# Fitting a minibinder around a tyrosine

A tyrosine on a beta strand of the target lies at the heart of this binding site, where side chains from separate binder strands converge on it. The target is a copper amine oxidase-like N-terminal domain-containing protein from Eubacteriales.

Target sequence: MKRKLALWGVIALTLSSLLGTVWAANKLYPIKASLNNNYKYTLDGKQIMKNVPAIIYNNQVYAPIYNLAKDLGYSVTVTESETNLVKSTTSTPTTPAQPSDTVTIDRAQIIAINFADDTVTVVPAGKSTDTKNQIVLKVTPETAIQNSKNKKAYKLSDLNTGIDVKVVHSSAMTKSIPPQTTAYSITIL

The starting minibinder, 66 residues long: QFLLLYDNLPPLDLDDGEVRTSPQRVFIARRDDDGNLRIPASPARVELRKVNGKYEVTLSVPALPQ

Predicted structure:
Amino acid sequence: MKRKLALWGVIALTLSSLLGTVWAANKLYPIKASLNNNYKYTLDGKQIMKNVPAIIYNNQVYAPIYNLAKDLGYSVTVTESETNLVKSTTSTPTTPAQPSDTVTIDRAQIIAINFADDTVTVVPAGKSTDTKNQIVLKVTPETAIQNSKNKKAYKLSDLNTGIDVKVVHSSAMTKSIPPQTTAYSITIL
Amino acid sequence: QFLLLYDNLPPLDLDDGEVRTSPQRVFIARRDDDGNLRIPASPARVELRKVNGKYEVTLSVPALPQ
Repeated sequence: MKRKLALWGVIALTLSSLLGTVWAANKLYPIKASLNNNYKYTLDGKQIMKNVPAIIYNNQVYAPIYNLAKDLGYSVTVTESETNLVKSTTSTPTTPAQPSDTVTIDRAQIIAINFADDTVTVVPAGKSTDTKNQIVLKVTPETAIQNSKNKKAYKLSDLNTGIDVKVVHSSAMTKSIPPQTTAYSITIL
Repeated sequence: QFLLLYDNLPPLDLDDGEVRTSPQRVFIARRDDDGNLRIPASPARVELRKVNGKYEVTLSVPALPQ
């Protein structure tokens, strides 16, 4: 049964009608395209956007805007009236946010690891696992993951739920529940 | 002329014979008469169908500008 498909279809049609802009006059034309999962994108001879599909129609290529912008060093903001690309390094970098804006959790337990979005959810020692006590840590290539006992460098796939860790993270946190932040280091205790 | 862009694909985890339709946006990036880059977003729809292990894509898009 395709109940999910019908619901999405109804929502999409309604939104398209409300957003009937000077561009489209609310008319959409179906085009039959192909998906190329092996498409090679290059920037100045260097491959970018590895494993990112292209949609091909009549020798025209549709590329994903967010993947492309990210690899060019831009962030993307989209509203009803504007698509704005902002160079990710053009903010006023008068102060590096790294050295003085950190929070240390001396002991927390890992309760979840999400490999699809590279996050680790922890709960500080002494607190329940209730969602209000959880902190979602974004792991980046710059995140140091290490073991306190052998000084070996680790990666996200080496972590397990149920272990205790020391965490150093950004003081900048989302207002979501649980809040999200960036991990600077995760040390297995 | 112009650069064609899409927002995101729905997950590529269909079973053979399965169809997935979702809202989409397409972006038509081009320079205006003053030389400024414009990237208008237009509502669209994407349909993915898996046939014999391969994906077929139907995009429902507005008419492309001249």

Every complex here is a model, and every binding outcome is a prediction drawn from it.

That tyrosine is Tyr62, and the binder's Leu4, Val26 and Leu59 rest against it. Binder strand 1 makes backbone hydrogen bonds with target Ala63 and Ile65, while strand 5 pairs with target Tyr29, Ile31 and Ala33. Each step makes substitutions in the template, the best design so far, and only improvements are carried forward.

## Strand 1 and the loop beyond

What do Y6L/L12V do? The modelled interaction gets much weaker, with no reliable pose. In the template, Tyr6 on strand 1 lies against target Ile55, Tyr62, Ala63 and Pro64 and hydrogen-bonds to the backbone of Pro53. The binder's loop residue Leu12 touches target Leu35. Both replacements are smaller and may leave gaps, but their effects cannot be separated here.

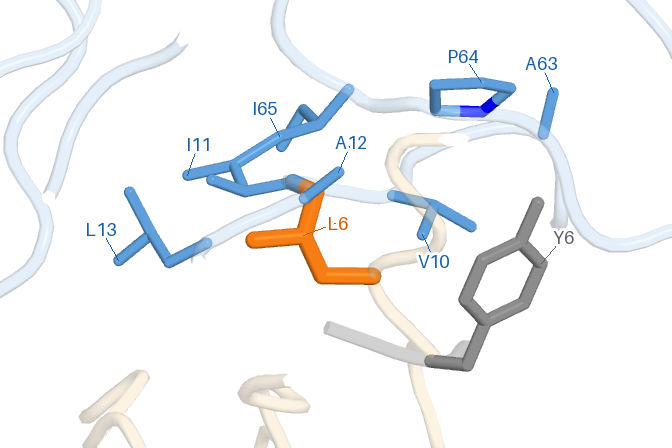
Y6L, with the old side chain gray, the new one orange and target residues blue, including Ala63, Pro64 and Ile65. Each close-up shows one of several predicted models, with close polar atoms joined by dashes; the text goes by what most predictions agree on, which may be fewer bonds.

How about L4I? Predicted binding falls sharply, and the binder cannot be placed with confidence. Its Leu4 contacts target Gln60 and Tyr62 and pairs with the backbone of Ala63. Isoleucine is the same size but branches closer to the backbone, so shape probably matters at this strand 1 position.

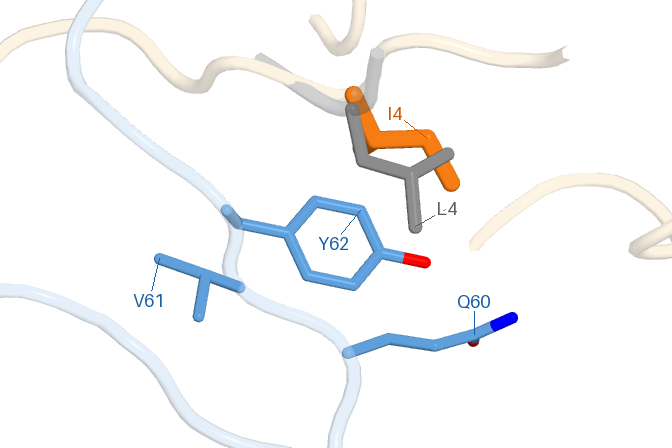
L4I laid onto the template's pose, beside target Gln60, Val61 and Tyr62.

## Strand 2 and its surroundings

What follows from R25I? The modelled interaction gets stronger, and this becomes the template. On strand 2, Arg25 touched target Val78, whereas Ile25 meets target Leu19, a plausible hydrophobic match in this pose. Elsewhere, binder Asp7 gains contact with target Tyr66, and binder Val57 loses target Ile55.

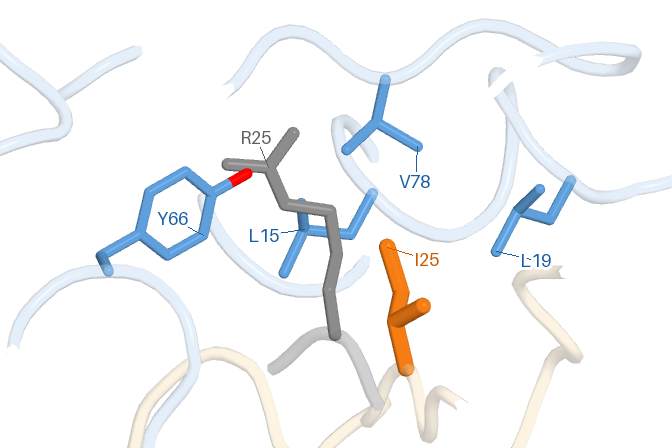
R25I with target Leu15, Leu19, Tyr66 and Val78.

How do E18D/P23R/S42K/P43R fare? They leave a far weaker modelled interaction and an uncertain pose. Binder Pro43 on strand 4 sat against target Leu19, Val22 and Trp23, a greasy patch that may not suit arginine. Binder Pro23 only grazed target Ser16, and Glu18 and Ser42 had no steady partners. Removing both prolines could also loosen the binder's backbone.

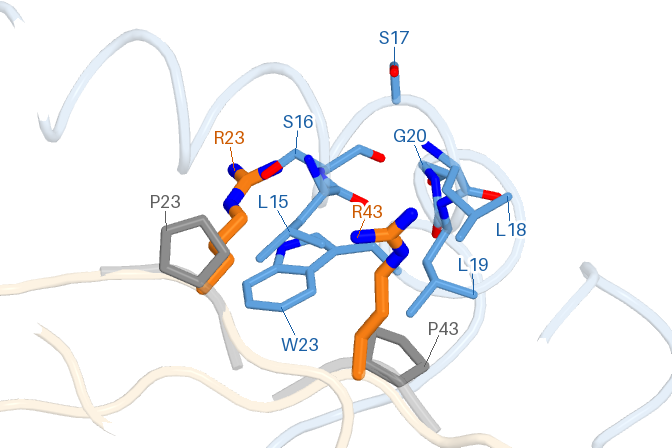
P43R and P23R on the template's pose, with target residues including Ser16, Leu19 and Trp23.

And Y6E/P23F/V26E/P40L? Computed binding is much weaker, and no dependable complex emerges. Binder Tyr6 and Val26 both leaned on target Tyr62, where burying glutamates would probably be costly. The binder's two prolines made only glancing contact, though replacing them may contribute too.

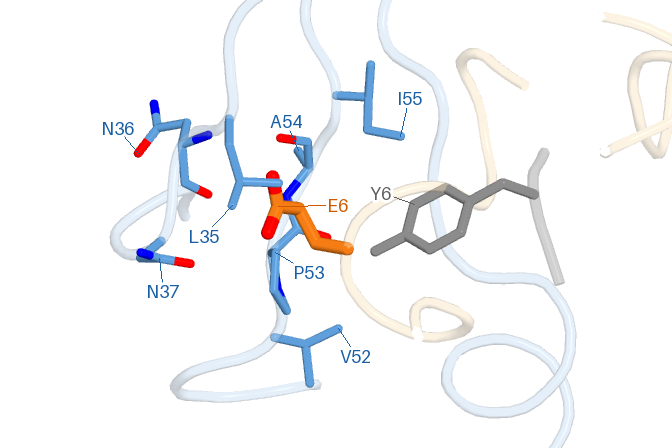
Y6E on the template's pose, near target Leu35, Pro53 and Ile55.

## The loops and strand 5

What happens with L4R/I39V/P40H/V57K? The modelled interaction weakens greatly, leaving the pose unresolved. Arginine brings charge to where binder Leu4 met target Tyr62, and lysine does likewise where Val57 on strand 5 met target Ala33 and Leu35. Those largely nonpolar surfaces may resist it, although the loop substitutions at 39 and 40, by target Thr83, could share the blame.

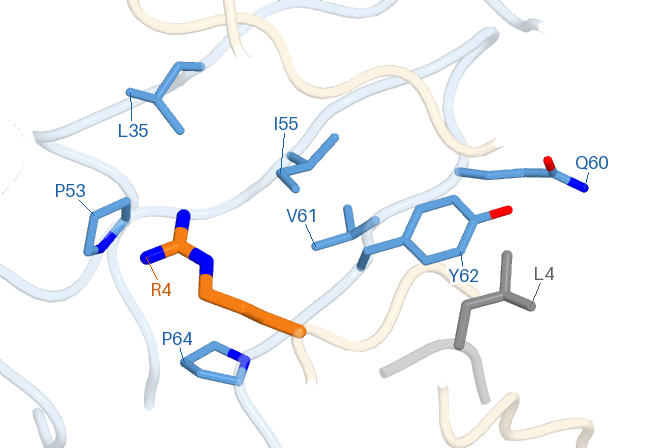
L4R on the template's pose, with target residues including Gln60, Tyr62 and Pro64.

Where do L3V/I39S/A44E/R45F lead? To much weaker predicted binding, without a trustworthy pose. The binder's Ile39 nestled against target Thr83 and Leu85, packing that a small, polar serine is unlikely to replace. Binder Arg45 touched target Trp23, while Leu3 and Ala44 hardly reached the target. No single cause is isolated.

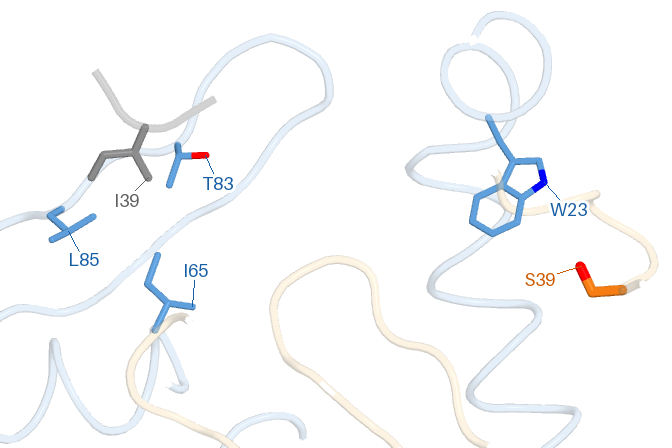
I39S on the template's pose, with target Trp23, Ile65, Thr83 and Leu85.

What about L9Y/S60I? The modelled interaction is far weaker, and the binder has no convincing placement. Its loop residue Leu9 rested on target Pro53, and Ser60 on strand 5 on target Leu28. Both substitutions add bulk, so crowding is one possible reason.

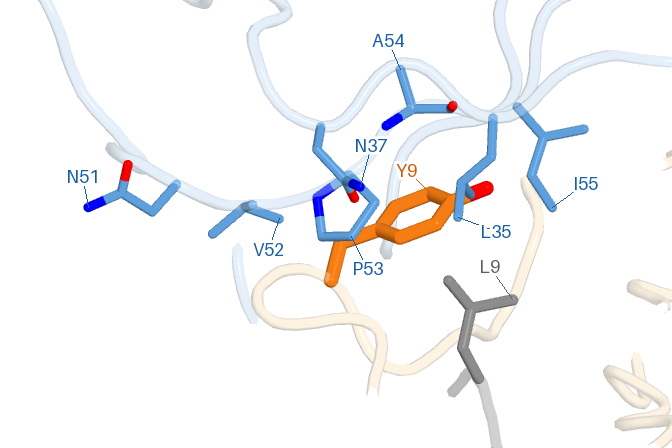
L9Y on the template's pose, near target Leu35, Pro53 and Ile55.

## Around target Tyr62 and Tyr66

Does V26L make a difference? It makes the modelled interaction much weaker. Either side chain reaches target Tyr62 from strand 2, but the pose shifts: binder Val57 regains target Ile55, and binder Pro43 loses target Leu19. These contacts do not readily explain so large a drop.

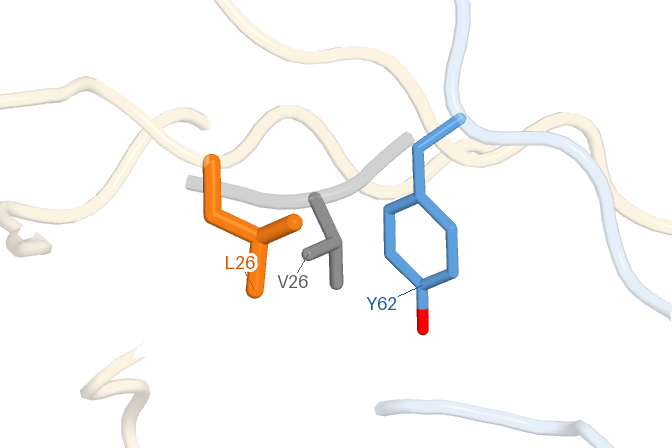
V26L beside target Tyr62.

What comes of N8F/I25R/V26L/V46M? The modelled interaction strengthens, and all four enter the template. Met46 on strand 4 reaches target Ile55, where the shorter valine had no steady contact. The restored binder Arg25 hydrogen-bonds to target Tyr66 and touches Val78. Binder Leu26 stays on target Tyr62, and the loop's Phe8 skims target Pro64, Tyr66 and Asn67.

In the shifted pose, binder Leu9 gains target Leu35 and binder Val57 gains target Ile55, while the binder's Tyr6 loses its hydrogen bond to Pro53 and its Pro43 leaves Leu19. The set includes a substitution that failed alone and reverses one that helped, which suggests that a side chain's value depends on its company.

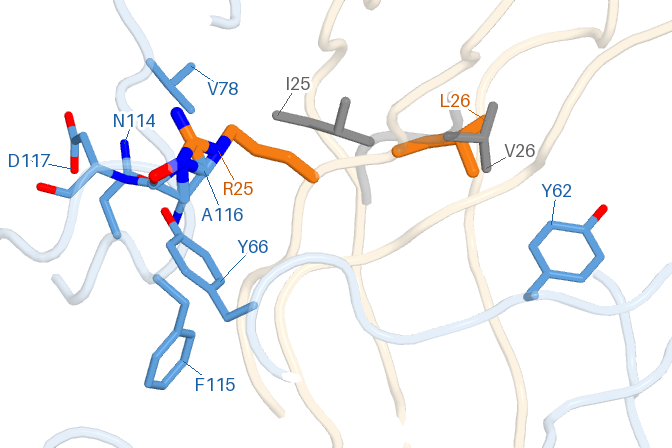
I25R and V26L with target residues including Tyr62, Tyr66 and Val78.

How does the design take L5G/S22A/R25Y/V61I? Predicted binding drops steeply, and no pose is credible. Glycine removes the strand 1 side chain that lay on target Ala63 and Ile65, and it generally favors strands poorly. The binder also gives up Arg25, the partner of target Tyr66. Either could matter, as could the changes at its Ser22 and backbone-paired Val61.

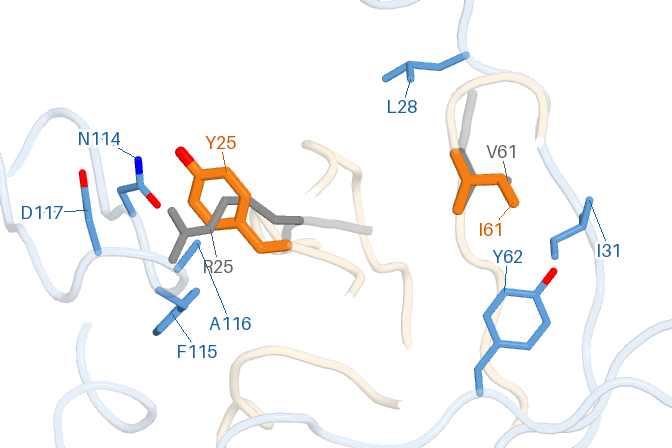
V61I and R25Y on the template's pose, with target residues including Leu28, Ile31 and Tyr62.

## The target's Leu35, Pro53 and Ile55 patch

What does L12V do alone? The modelled interaction gets much weaker. Binder Leu12 reached target Leu35, but valine only brushes Pro53. The binder shifts, its Val57 losing target Ile55 as its Val61 gains target Ile31. This loop position seems to need leucine's reach.

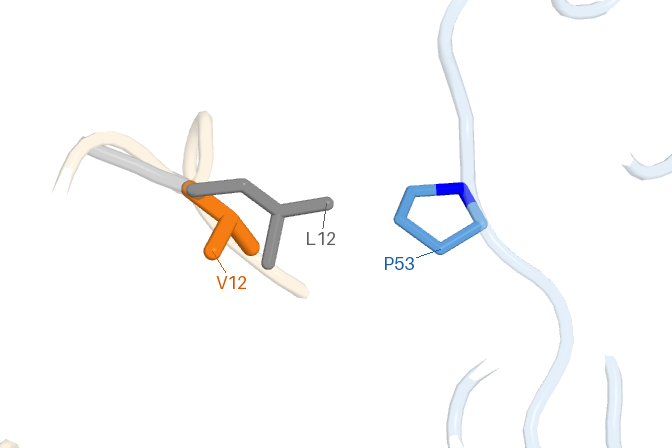
L12V near target Pro53, with the old binder laid onto the new pose.

And P43A/M46V on strand 4? The result is a large loss of computed binding strength. Binder position 43 grazes target Leu28 either way, while shortening Met46 removes its contact with target Ile55. Binder Leu9 and Leu59 move onto Ile55, apparently without compensating. This fits a useful role for methionine, though losing proline's rigidity may also count.

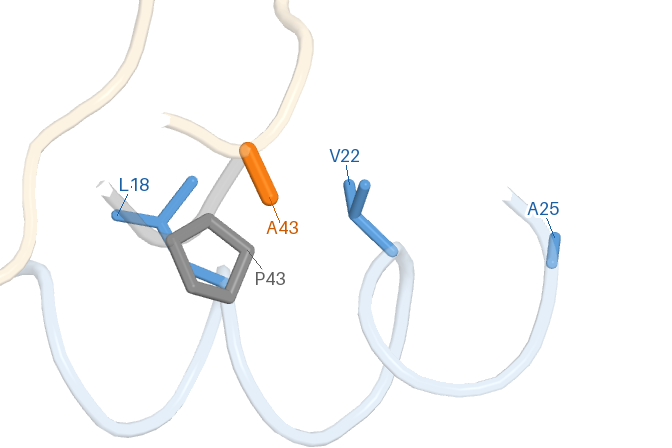
P43A with target Leu18, Val22 and Ala25.

## Along target Gln60 to Tyr66

What changes with L4Y? The modelled interaction stays about as strong, so the template keeps leucine. Tyrosine preserves the contacts with target Gln60 and Tyr62 and the backbone bond to Ala63. A shift brings binder Val61 onto target Ile31 and binder Leu64 onto target Tyr57, with no clear benefit. Like leucine, tyrosine lacks isoleucine's early branch, which may be why it fits.

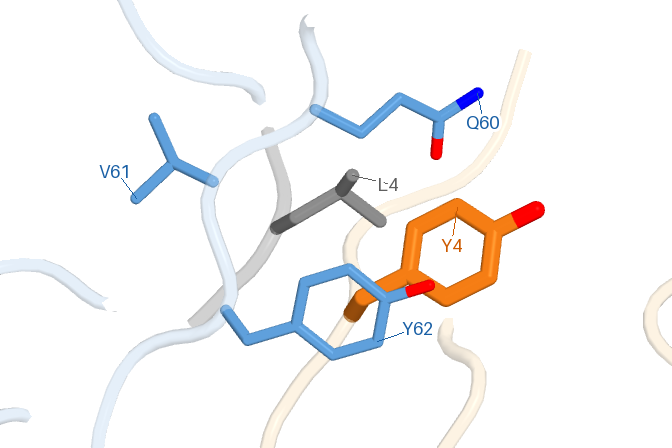
L4Y beside target Gln60, Val61 and Tyr62.

How do D7Q/Y55L turn out? Much weaker binding is predicted. Binder loop position 7 still touches target Tyr66, and position 55 on strand 5 still touches target Leu35. The cost may be indirect: the pose moves, separating binder Leu12 from Leu35 and breaking the hydrogen bond from binder Arg25 to Tyr66.

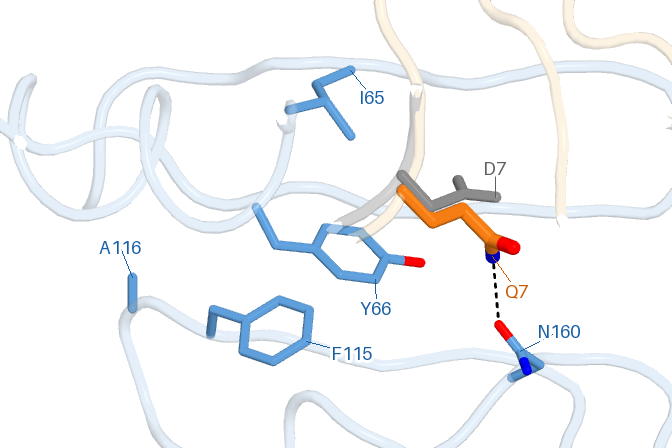
D7Q with target residues including Ile65, Tyr66 and Asn160.

What do L4Y/R25N do together? The modelled interaction gets stronger, and both join the template. Binder Tyr4 keeps leucine's contacts, while Asn25 trades target Tyr66 and Val78 for hydrogen bonds to Thr129 and Asp130, polar loop residues suited to its amide. Binder Asp7 gains a backbone bond with target Tyr66, and the binder's Val61 and Leu64 contacts seen with L4Y return. Since L4Y alone was neutral, asparagine probably makes the difference, though it may need tyrosine alongside it.

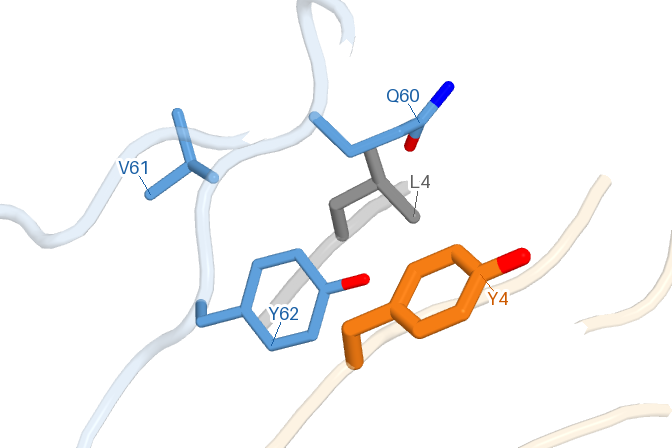
L4Y with target Gln60, Val61 and Tyr62.

## The binder's loops at Phe8 and Pro40

What is the effect of F8Y/Q24K? The modelled interaction becomes far weaker. In the template, Phe8 now lies against target Ile111, Thr161 and Gly162, and Gln24 on strand 2 grazes target Thr129. Neither replacement finds a steady partner, and binder Met46 and Val57 both slip off target Ile55. The added hydroxyl may fit poorly, but the lysine cannot be ruled out.

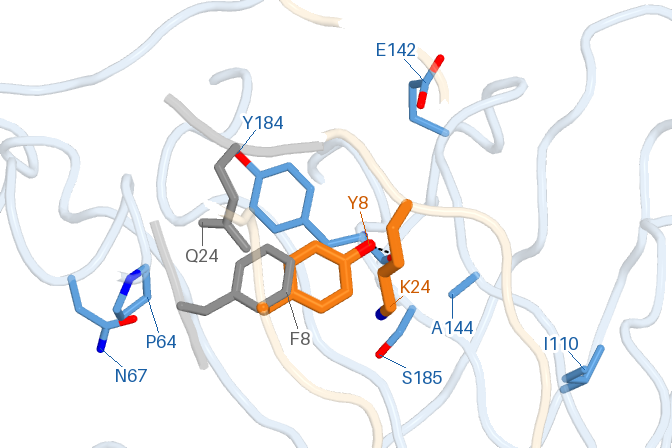
F8Y and Q24K with target residues including Pro64, Asn67 and Ile110.

And P40L? Predicted binding weakens. Binder Pro40 scarcely met target Thr83, whereas leucine settles against target Thr21 and Trp23. The pose shifts, however, and the neighboring Ile39 loses its backbone hydrogen bond to Thr83. Proline may hold the loop in shape for that bond.

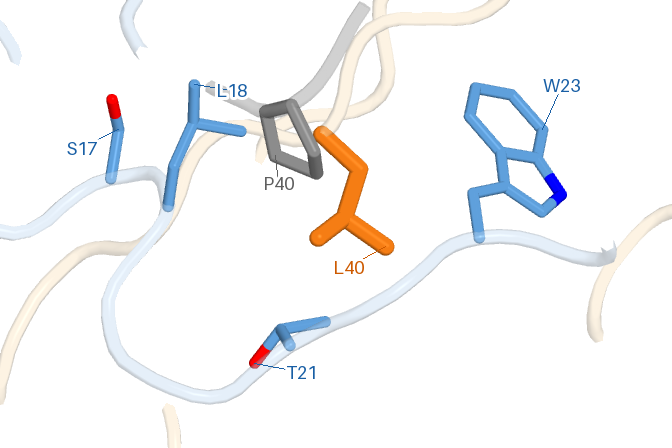
P40L with target Ser17, Leu18, Thr21 and Trp23, the old binder laid onto the new pose.

## The whole interface

The best design carries L4Y/N8F/R25N/V26L/V46M. Its modelled interaction is much stronger than the starting design's, and its interface is confidently predicted.

Its sequence: QFLYLYDFLPPLDLDDGEVRTSPQNLFIARRDDDGNLRIPASPARMELRKVNGKYEVTLSVPALPQ

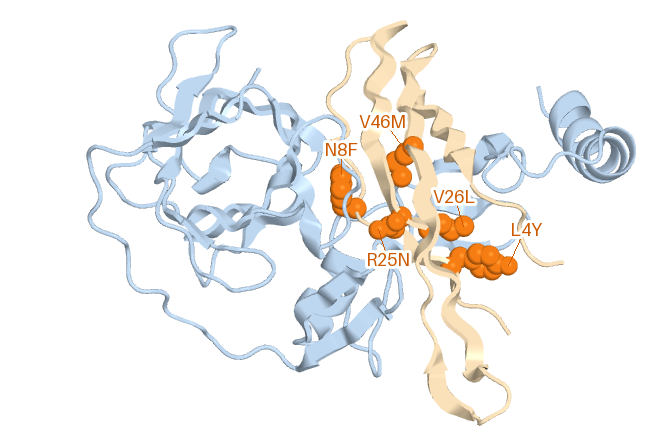
The final complex, with the target pale blue, the binder pale orange and side chains that differ from the start as orange spheres.

The predictions favor a binder that pairs backbones with the target in two places: positions 4 to 7 along target Ala63 to Tyr66, and strand 5 along target Tyr29 to Ala33. Around target Tyr62, they favor leucine or tyrosine at binder position 4, with Tyr6 and hydrophobic residues at 26 and 59. Leucine at 26 succeeds only in combination.

The target's Leu35, Pro53 and Ile55 patch appears to want nonpolar side chains with enough reach, most clearly binder Leu12, joined by Leu9, Met46, Tyr55 and Val57. Binder Leu5 and Phe27 cover target Ile65. At the edges, the best model sets binder Phe8 against target Ile111, binder Asn25 by target Thr129 and Asp130, and binder Ile39, followed by proline, at target Thr83.

The predictions argue against isoleucine at binder position 4, valine at 12 and leucine at 40. Less directly, because those substitutions came in groups, they also discourage charge at 4, 6, 26 and 57, and very small side chains at 5 and 39.